# Mutating a minibinder against a Bdellovibrio KH domain-containing protein

The starting design is a 94-residue minibinder that lays two helices against a KH domain-containing protein from Bdellovibrio.

Target: MSEQEKLDARETGKKILHSILHEMLDHAEKVCVEYSVGDRTTVYKVNCHPQSLGQLIGSKGKNIGGIRAVISAMMARKGIRAIIEIPYVAHNNTRMEFSE

Starting design: RREIVIHFGGKPLPSLAELKERAKSSKKSARIAAIQEAFVKAGVVDENGVIIPTDDEEDSELRAEFFASALKLILRGYDDEEEAEDITVEFIEV

Backbone model:
Amino acid sequence: MSEQEKLDARETGKKILHSILHEMLDHAEKVCVEYSVGDRTTVYKVNCHPQSLGQLIGSKGKNIGGIRAVISAMMARKGIRAIIEIPYVAHNNTRMEFSE
Amino acid sequence: RREIVIHFGGKPLPSLAELKERAKSSKKSARIAAIQEAFVKAGVVDENGVIIPTDDEEDSELRAEFFASALKLILRGYDDEEEAEDITVEFIEV
Repeated sequence: MSEQEKLDARETGKKILHSILHEMLDHAEKVCVEYSVGDRTTVYKVNCHPQSLGQLIGSKGKNIGGIRAVISAMMARKGIRAIIEIPYVAHNNTRMEFSE
Repeated sequence: RREIVIHFGGKPLPSLAELKERAKSSKKSARIAAIQEAFVKAGVVDENGVIIPTDDEEDSELRAEFFASALKLILRGYDDEEEAEDITVEFIEV
């Protein structure tokens, strides 16, 4: 697969993830999906309004787990290894309590 | 092999075409059609509302549960808690 086809696939994954999160999260205008390409791994970075973090993560982490499964399957079809990162959570080192 | 079914209002999930027709007269249905179309493009569900599994059973379940959760969130934004509670995920051995 060419490097251009992989770039196109990553952009498509970004747009699809953004579309999903934009429809489901409160404060949709704060939804941001970006990615960086590492040596052998593409890292999708997902951010949203702090008040929407509970919705993004979901009860018992089921939403964030599903997001990882969605992007992993989409990228695997194109031969791309991909992971999800939420920079707001990782950088803040904040304990979060999940509720439905 | 296991099938995954999402129930919406006590019935299997409508097709994308049905949702788009309902969207002509309902903002709520338009939002549901939009999110289902995104999940179709993601390869989670087909245009007939049938869930597409992956090789990993756990990942297939996570994707379906996430889709159901997204539908619930949209409905709760319209204060439709009773309708949101009617969304369920069923796992069927075939």

Binder helix 2 lies along target I16, I20 and E23, with its R31 forming a salt bridge to E23. Helix 3 runs from target A69 to M24, setting its F66 among mostly nonpolar residues. Every structure and outcome here is computed, with no binding measured.

Each variant is made from the running best and compared with it. Residues belong to the binder unless introduced as the target's.

## E65→D + F66→Q + L73→Q

Problem: E65 grazes target K62, F66 nestles among target I20, M24, N63, G66, I67 and V70, and L73 meets target M24 and Q55. How would you rate these mutations?

Solution: Very harmful, most likely. No reliable binding pose is predicted. Polar glutamines probably suit this greasy surface poorly.

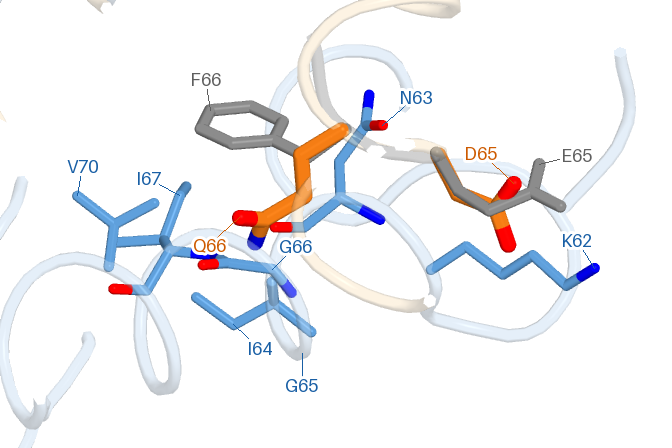
F66→Q and E65→D, overlaid on the earlier pose near target K62, G66 and V70, with old side chains gray, new ones orange and target residues blue. These views use one predicted model apiece and draw its polar contacts as dashes; the discussion ignores those that don't recur across predictions.

## A34→I + I35→A + F39→W

Problem: A34 touches target E23, I35 target I20 and E23, and F39 target I20. Would this be a step backward?

Solution: Yes, predicted binding worsens greatly, with no convincing pose. Shrinking one side chain while enlarging two may spoil helix 2's fit.

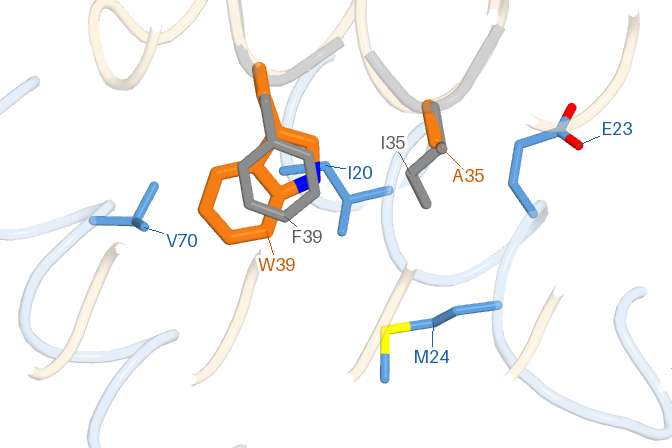
F39→W and I35→A, overlaid on the earlier pose near target I20 and E23.

## A42→M + R63→L + F66→Y

Problem: A42 touches target M74, R63 lies on target A69 and V70, and F66 fills the nonpolar patch. Could this weaken the interaction?

Solution: Yes, it likely weakens it severely. The complex cannot be modelled confidently. Burying tyrosine's hydroxyl is one possible cost.

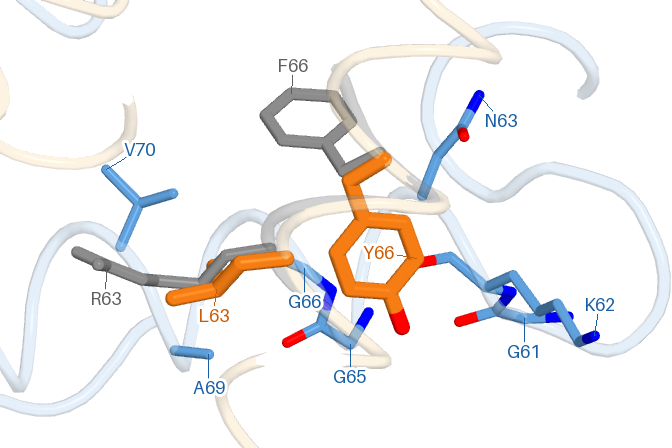
F66→Y and R63→L, overlaid on the earlier pose near target G66, A69 and V70.

## I35→V + L62→T + L73→Y

Problem: I35 touches target I20 and E23, L62 target G65, and L73 target M24 and Q55. How does this variant rate?

Solution: Harmful, most likely. Y73 adds a hydrogen bond to target N63, but V35 loses target I20 and T62 only skims the surface. Lost packing may outweigh the new bond.

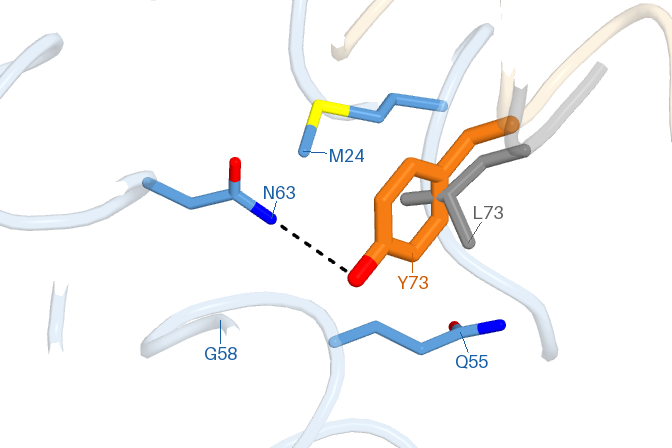
L73→Y beside target M24, Q55 and N63.

## A38→L + D59→Q + G77→K

Problem: A38 touches target I20, D59 touches target A69, and G77 has no lasting contact. Would this set the binder back?

Solution: No, it is a predicted step forward, and becomes the running best. L38 covers target S19 as well as I20, while Q59 keeps target A69. K77 rests on target M24, hydrogen-bonds to its backbone and forms a salt bridge with target D26. Wider coverage and paired charges may both help.

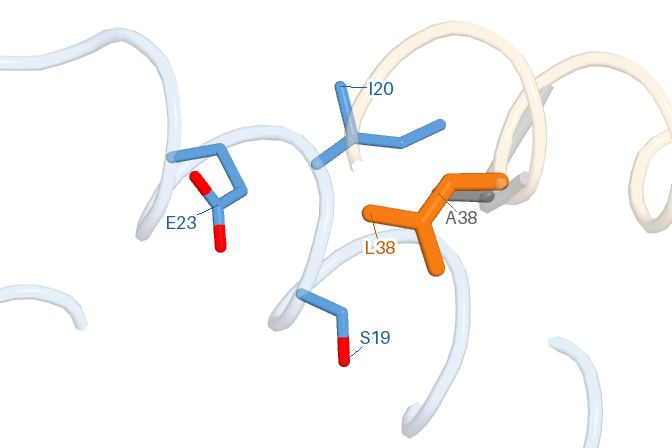
A38→L beside target S19 and I20.

## V44→I + F66→L + I74→V

Problem: V44 brushes target V70, I74 brushes target E23, and F66 spans the nonpolar patch. Could this loosen binding?

Solution: Yes, it likely does. I44 and V74 meet their neighbors more closely, but L66 misses target I20 and V70. Leucine seems too small to replace the ring.

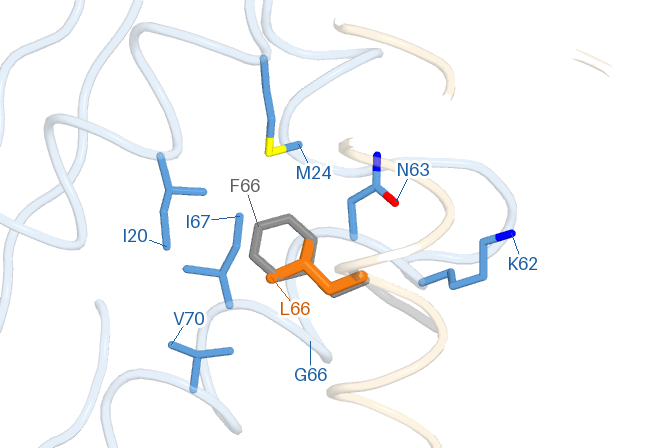
F66→L among target I20, M24, I67 and V70.

## I35→L + K77→G + D86→N

Problem: I35 touches target I20 and E23, K77 engages target M24 and D26, and D86 is off the interface. What is your rating?

Solution: Neutral, most likely, so the running best stays. L35 makes only light contact, and G77 and N86 make no steady contact. The lysine's salt bridge appears dispensable, perhaps because water competes for exposed charges.

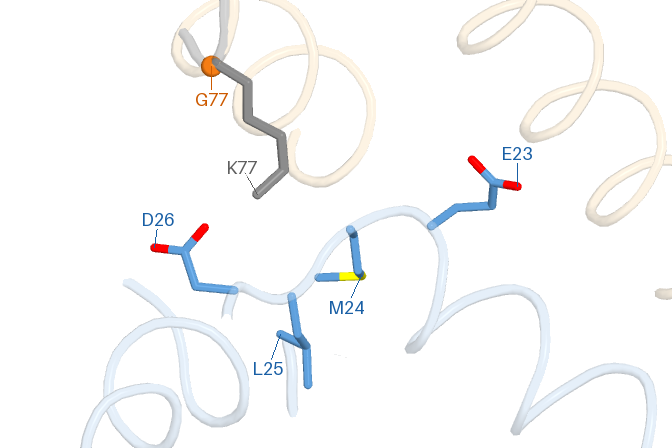
K77→G beside target M24 and D26.

## K41→P + F66→Y + S69→R

Problem: K41 lies on target I16, F66 occupies the nonpolar patch, and S69 hydrogen-bonds to target N63. Would this be a step backward?

Solution: Yes, predicted binding worsens sharply, and no dependable pose emerges. Proline may distort helix 2, while tyrosine and arginine may crowd target N63.

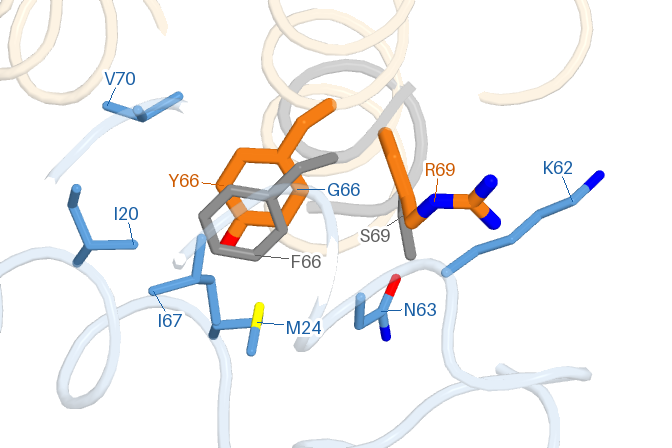
F66→Y and S69→R near target M24, K62 and N63.

## A34→F + F66→H + L73→E

Problem: A34 now just grazes target E23, while F66 and L73 both touch target M24. Could this weaken the interaction?

Solution: Yes, it likely weakens it greatly, leaving the binder's placement uncertain. Histidine and glutamate are probably too polar to cover that methionine.

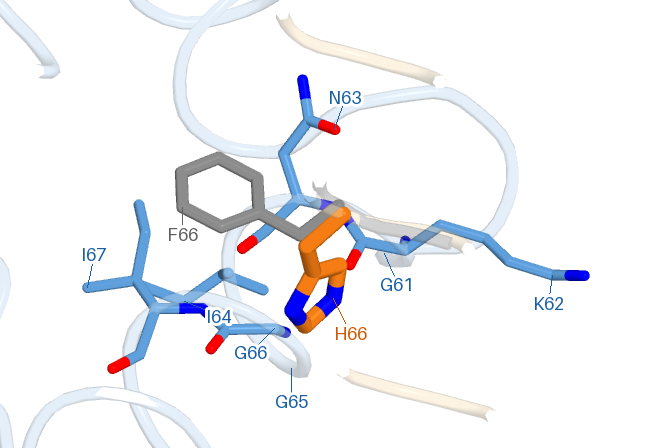
F66→H, overlaid on the earlier pose near target N63, G66 and I67.

## I35→L + L38→A + I74→V

Problem: I35 touches target I20 and E23, L38 target S19 and I20, and I74 grazes target E23. How would you rate these mutations?

Solution: Neutral, most likely, and they are not kept. A38 loses target I20, but L35 still covers it and V74 settles against target E23. These neighbors may compensate for the smaller side chain.

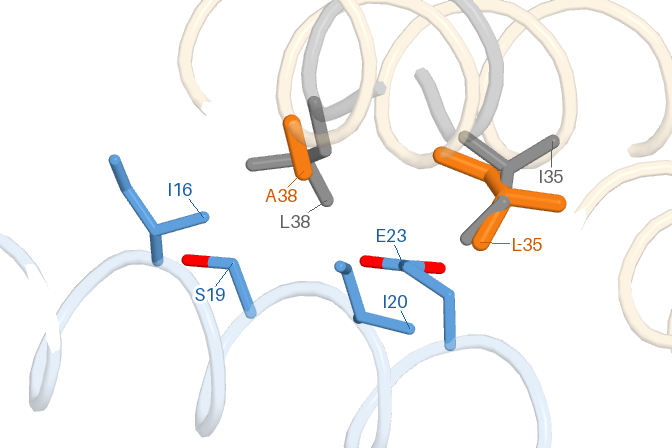
L38→A and I35→L beside target S19, I20 and E23.

## F39→L + K41→V + E65→L

Problem: F39 touches target I20, K41 touches target I16, and E65 grazes target K62. Would the binder lose ground?

Solution: Yes, predicted binding worsens greatly. V41 keeps target I16, but L39 only skims target I20 and V70, L65 disengages, and F66 loses target V70. The ring at 39 may support the central packing.

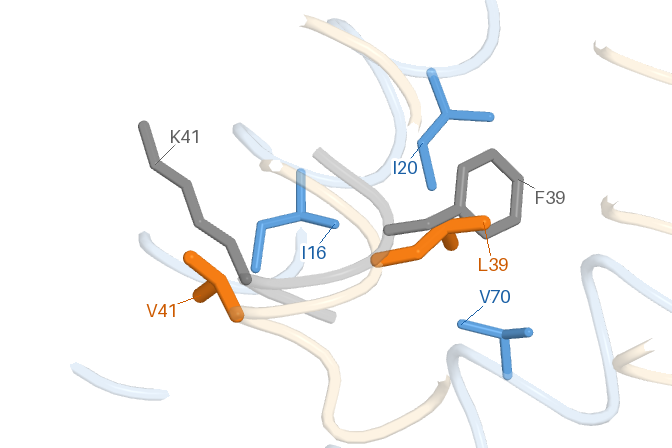
F39→L and K41→V beside target I16, I20 and V70.

## K41→I + T54→D + F66→R

Problem: K41 touches target I16, T54 brushes target A73, and F66 sits in the nonpolar patch. Could this loosen binding?

Solution: Yes, it likely does so severely, with no trustworthy pose. Burying arginine's charge among nonpolar residues is a plausible cause.

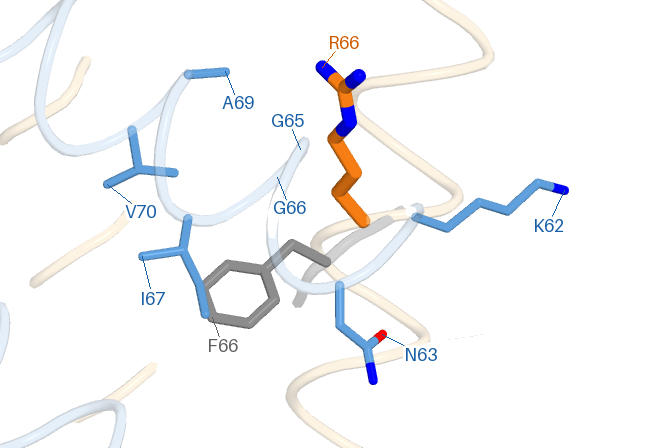
F66→R near target N63, I67 and V70.

## H7→K + L62→A + D86→S

Problem: L62 rests on target G65, while H7 and D86 lie off the interface. How does this variant rate?

Solution: Beneficial, most likely, and it becomes the running best. A62 lightly touches target G65, G66 and A69, and E65 gains a salt bridge with target K62. Alanine may let the helices sit closer, though K7 and S86, still off the interface, could contribute indirectly.

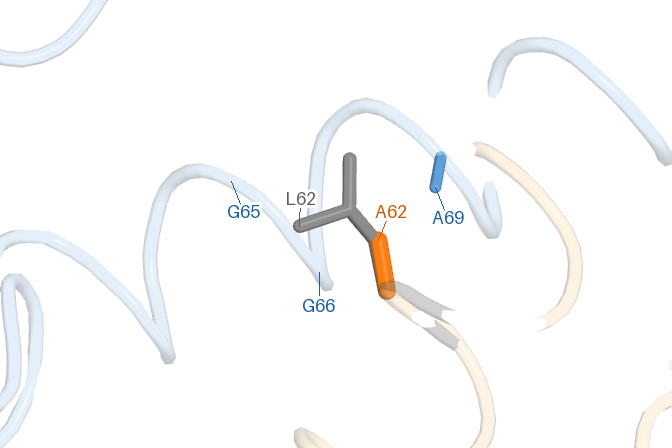
L62→A facing target G65, G66 and A69.

## K28→L + K41→Q + I51→N

Problem: K41 lies on target I16, while K28 and I51 have no lasting target contact. Would this be a step backward?

Solution: Yes, predicted binding worsens. Q41 keeps target I16, and K77 trades packing on target M24 for hydrogen bonds to the target's E23 and L25 backbone. The contacts leave the decline unexplained.

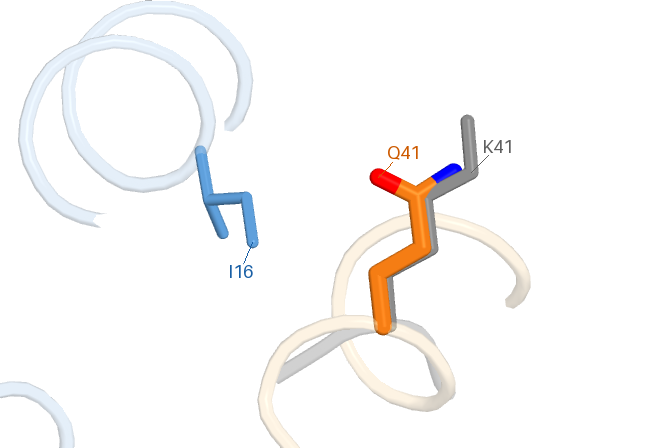
K41→Q beside target I16.

## L38→A + Q59→E + R63→M

Problem: L38 touches target S19 and I20, Q59 target A69 and A73, and R63 target A69, V70 and A73. Could this weaken the interaction?

Solution: Yes, it likely weakens it. A38 loses target S19, and both E59 and M63 lose target A73. Since L38→A was tolerated earlier, suspicion falls on the other two.

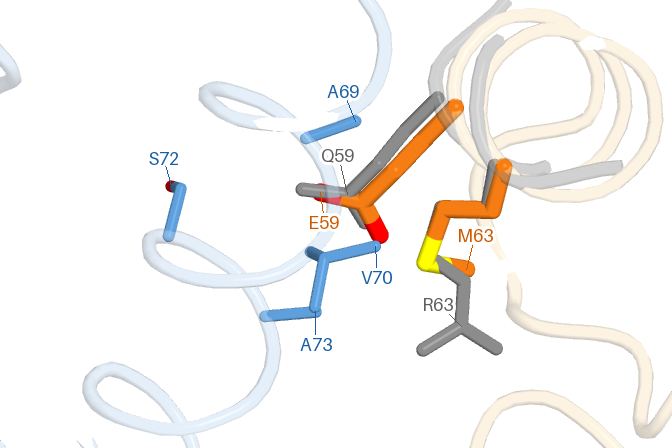
R63→M and Q59→E beside target A69, V70 and A73.

## F39→I + E65→L + K77→P

Problem: F39 touches target I20, E65 pairs with target K62, and K77 engages target M24 and D26. What is your rating?

Solution: Very harmful, most likely. No credible pose is predicted. Proline may disturb helix 3, and this variant, like an earlier poor one, removes both F39's ring and E65's charge.

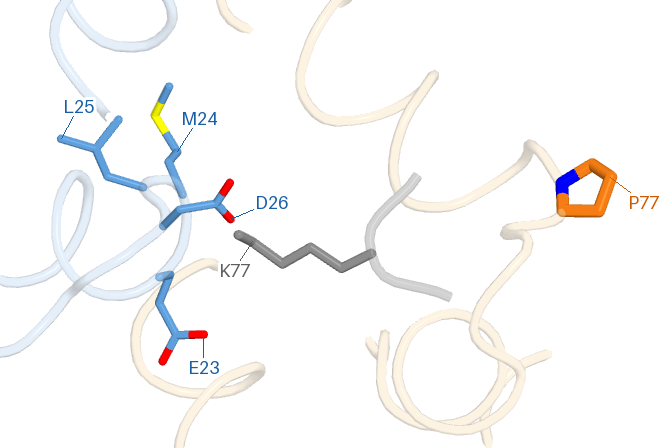
K77→P, overlaid on the earlier pose near target M24 and D26.

## A34→P + L38→F + L73→V

Problem: A34 grazes target E23, L38 covers target S19 and I20, and L73 touches target M24. Would this set the binder back?

Solution: Yes, predicted binding worsens. V73 keeps target M24 and F38 extends to target E23, but R31 loses its bonds to that glutamate and E65 its salt bridge. Proline or the bulky ring may displace R31.

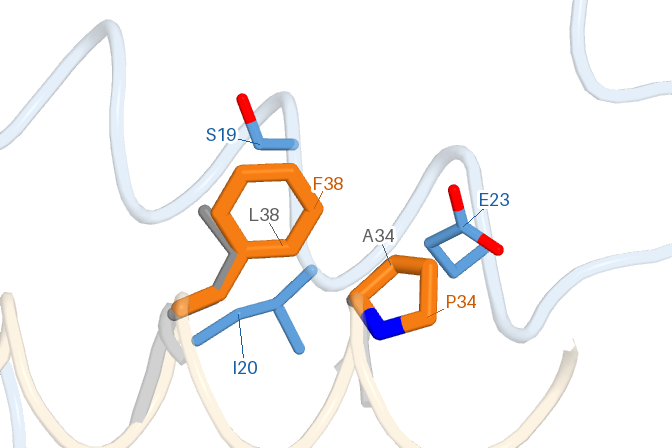
L38→F and A34→P beside target S19, I20 and E23.

## V44→I + R63→A + F66→L

Problem: V44 brushes target V70, R63 covers target A69, V70 and A73, and F66 spans the nonpolar patch. Could this weaken the interaction?

Solution: Yes, it likely weakens it. I44 presses on target V70, but A63 makes only glancing contacts and L66 again misses target I20 and V70. The larger loop residue apparently cannot replace the lost bulk.

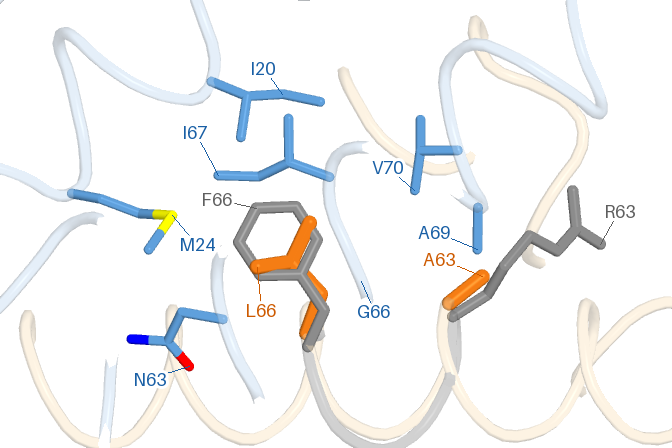
F66→L and R63→A near target I20, A69 and V70.

## What this target wants

The best design carries A38→L + D59→Q + G77→K and H7→K + L62→A + D86→S. It has a confidently modelled interface and is predicted to bind better than the start.

Final design: RREIVIKFGGKPLPSLAELKERAKSSKKSARIAAIQELFVKAGVVDENGVIIPTDDEEQSEARAEFFASALKLILRKYDDEEEAESITVEFIEV

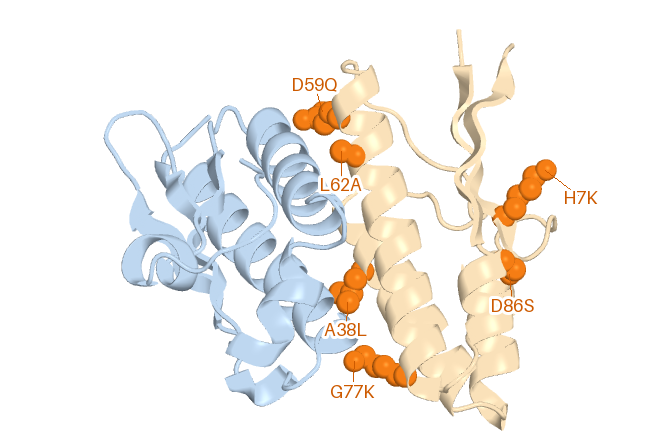
The final complex, with the target pale blue, the binder pale orange and side chains that differ from the start as orange spheres.

The predictions favor a nonpolar center, with F66 spanning target I20, M24, I67 and V70. Every variant replacing it fares worse, although each carries other mutations too. Around it they favor F39 and isoleucine or leucine at 35 against target I20, L73 on target M24, and Q59 and the long R63 over target A69 and A73. Alanine suits position 62, opposite the target's glycines.

At the edges, the favored design pairs R31 with target E23, E65 with target K62 and S69 with target N63, and lays K41 on target I16. L38 and K77 add contacts, but each can be given up with little predicted change. The predictions disfavor polar or smaller side chains at 66, loss of the ring at 39, and prolines in either binding helix.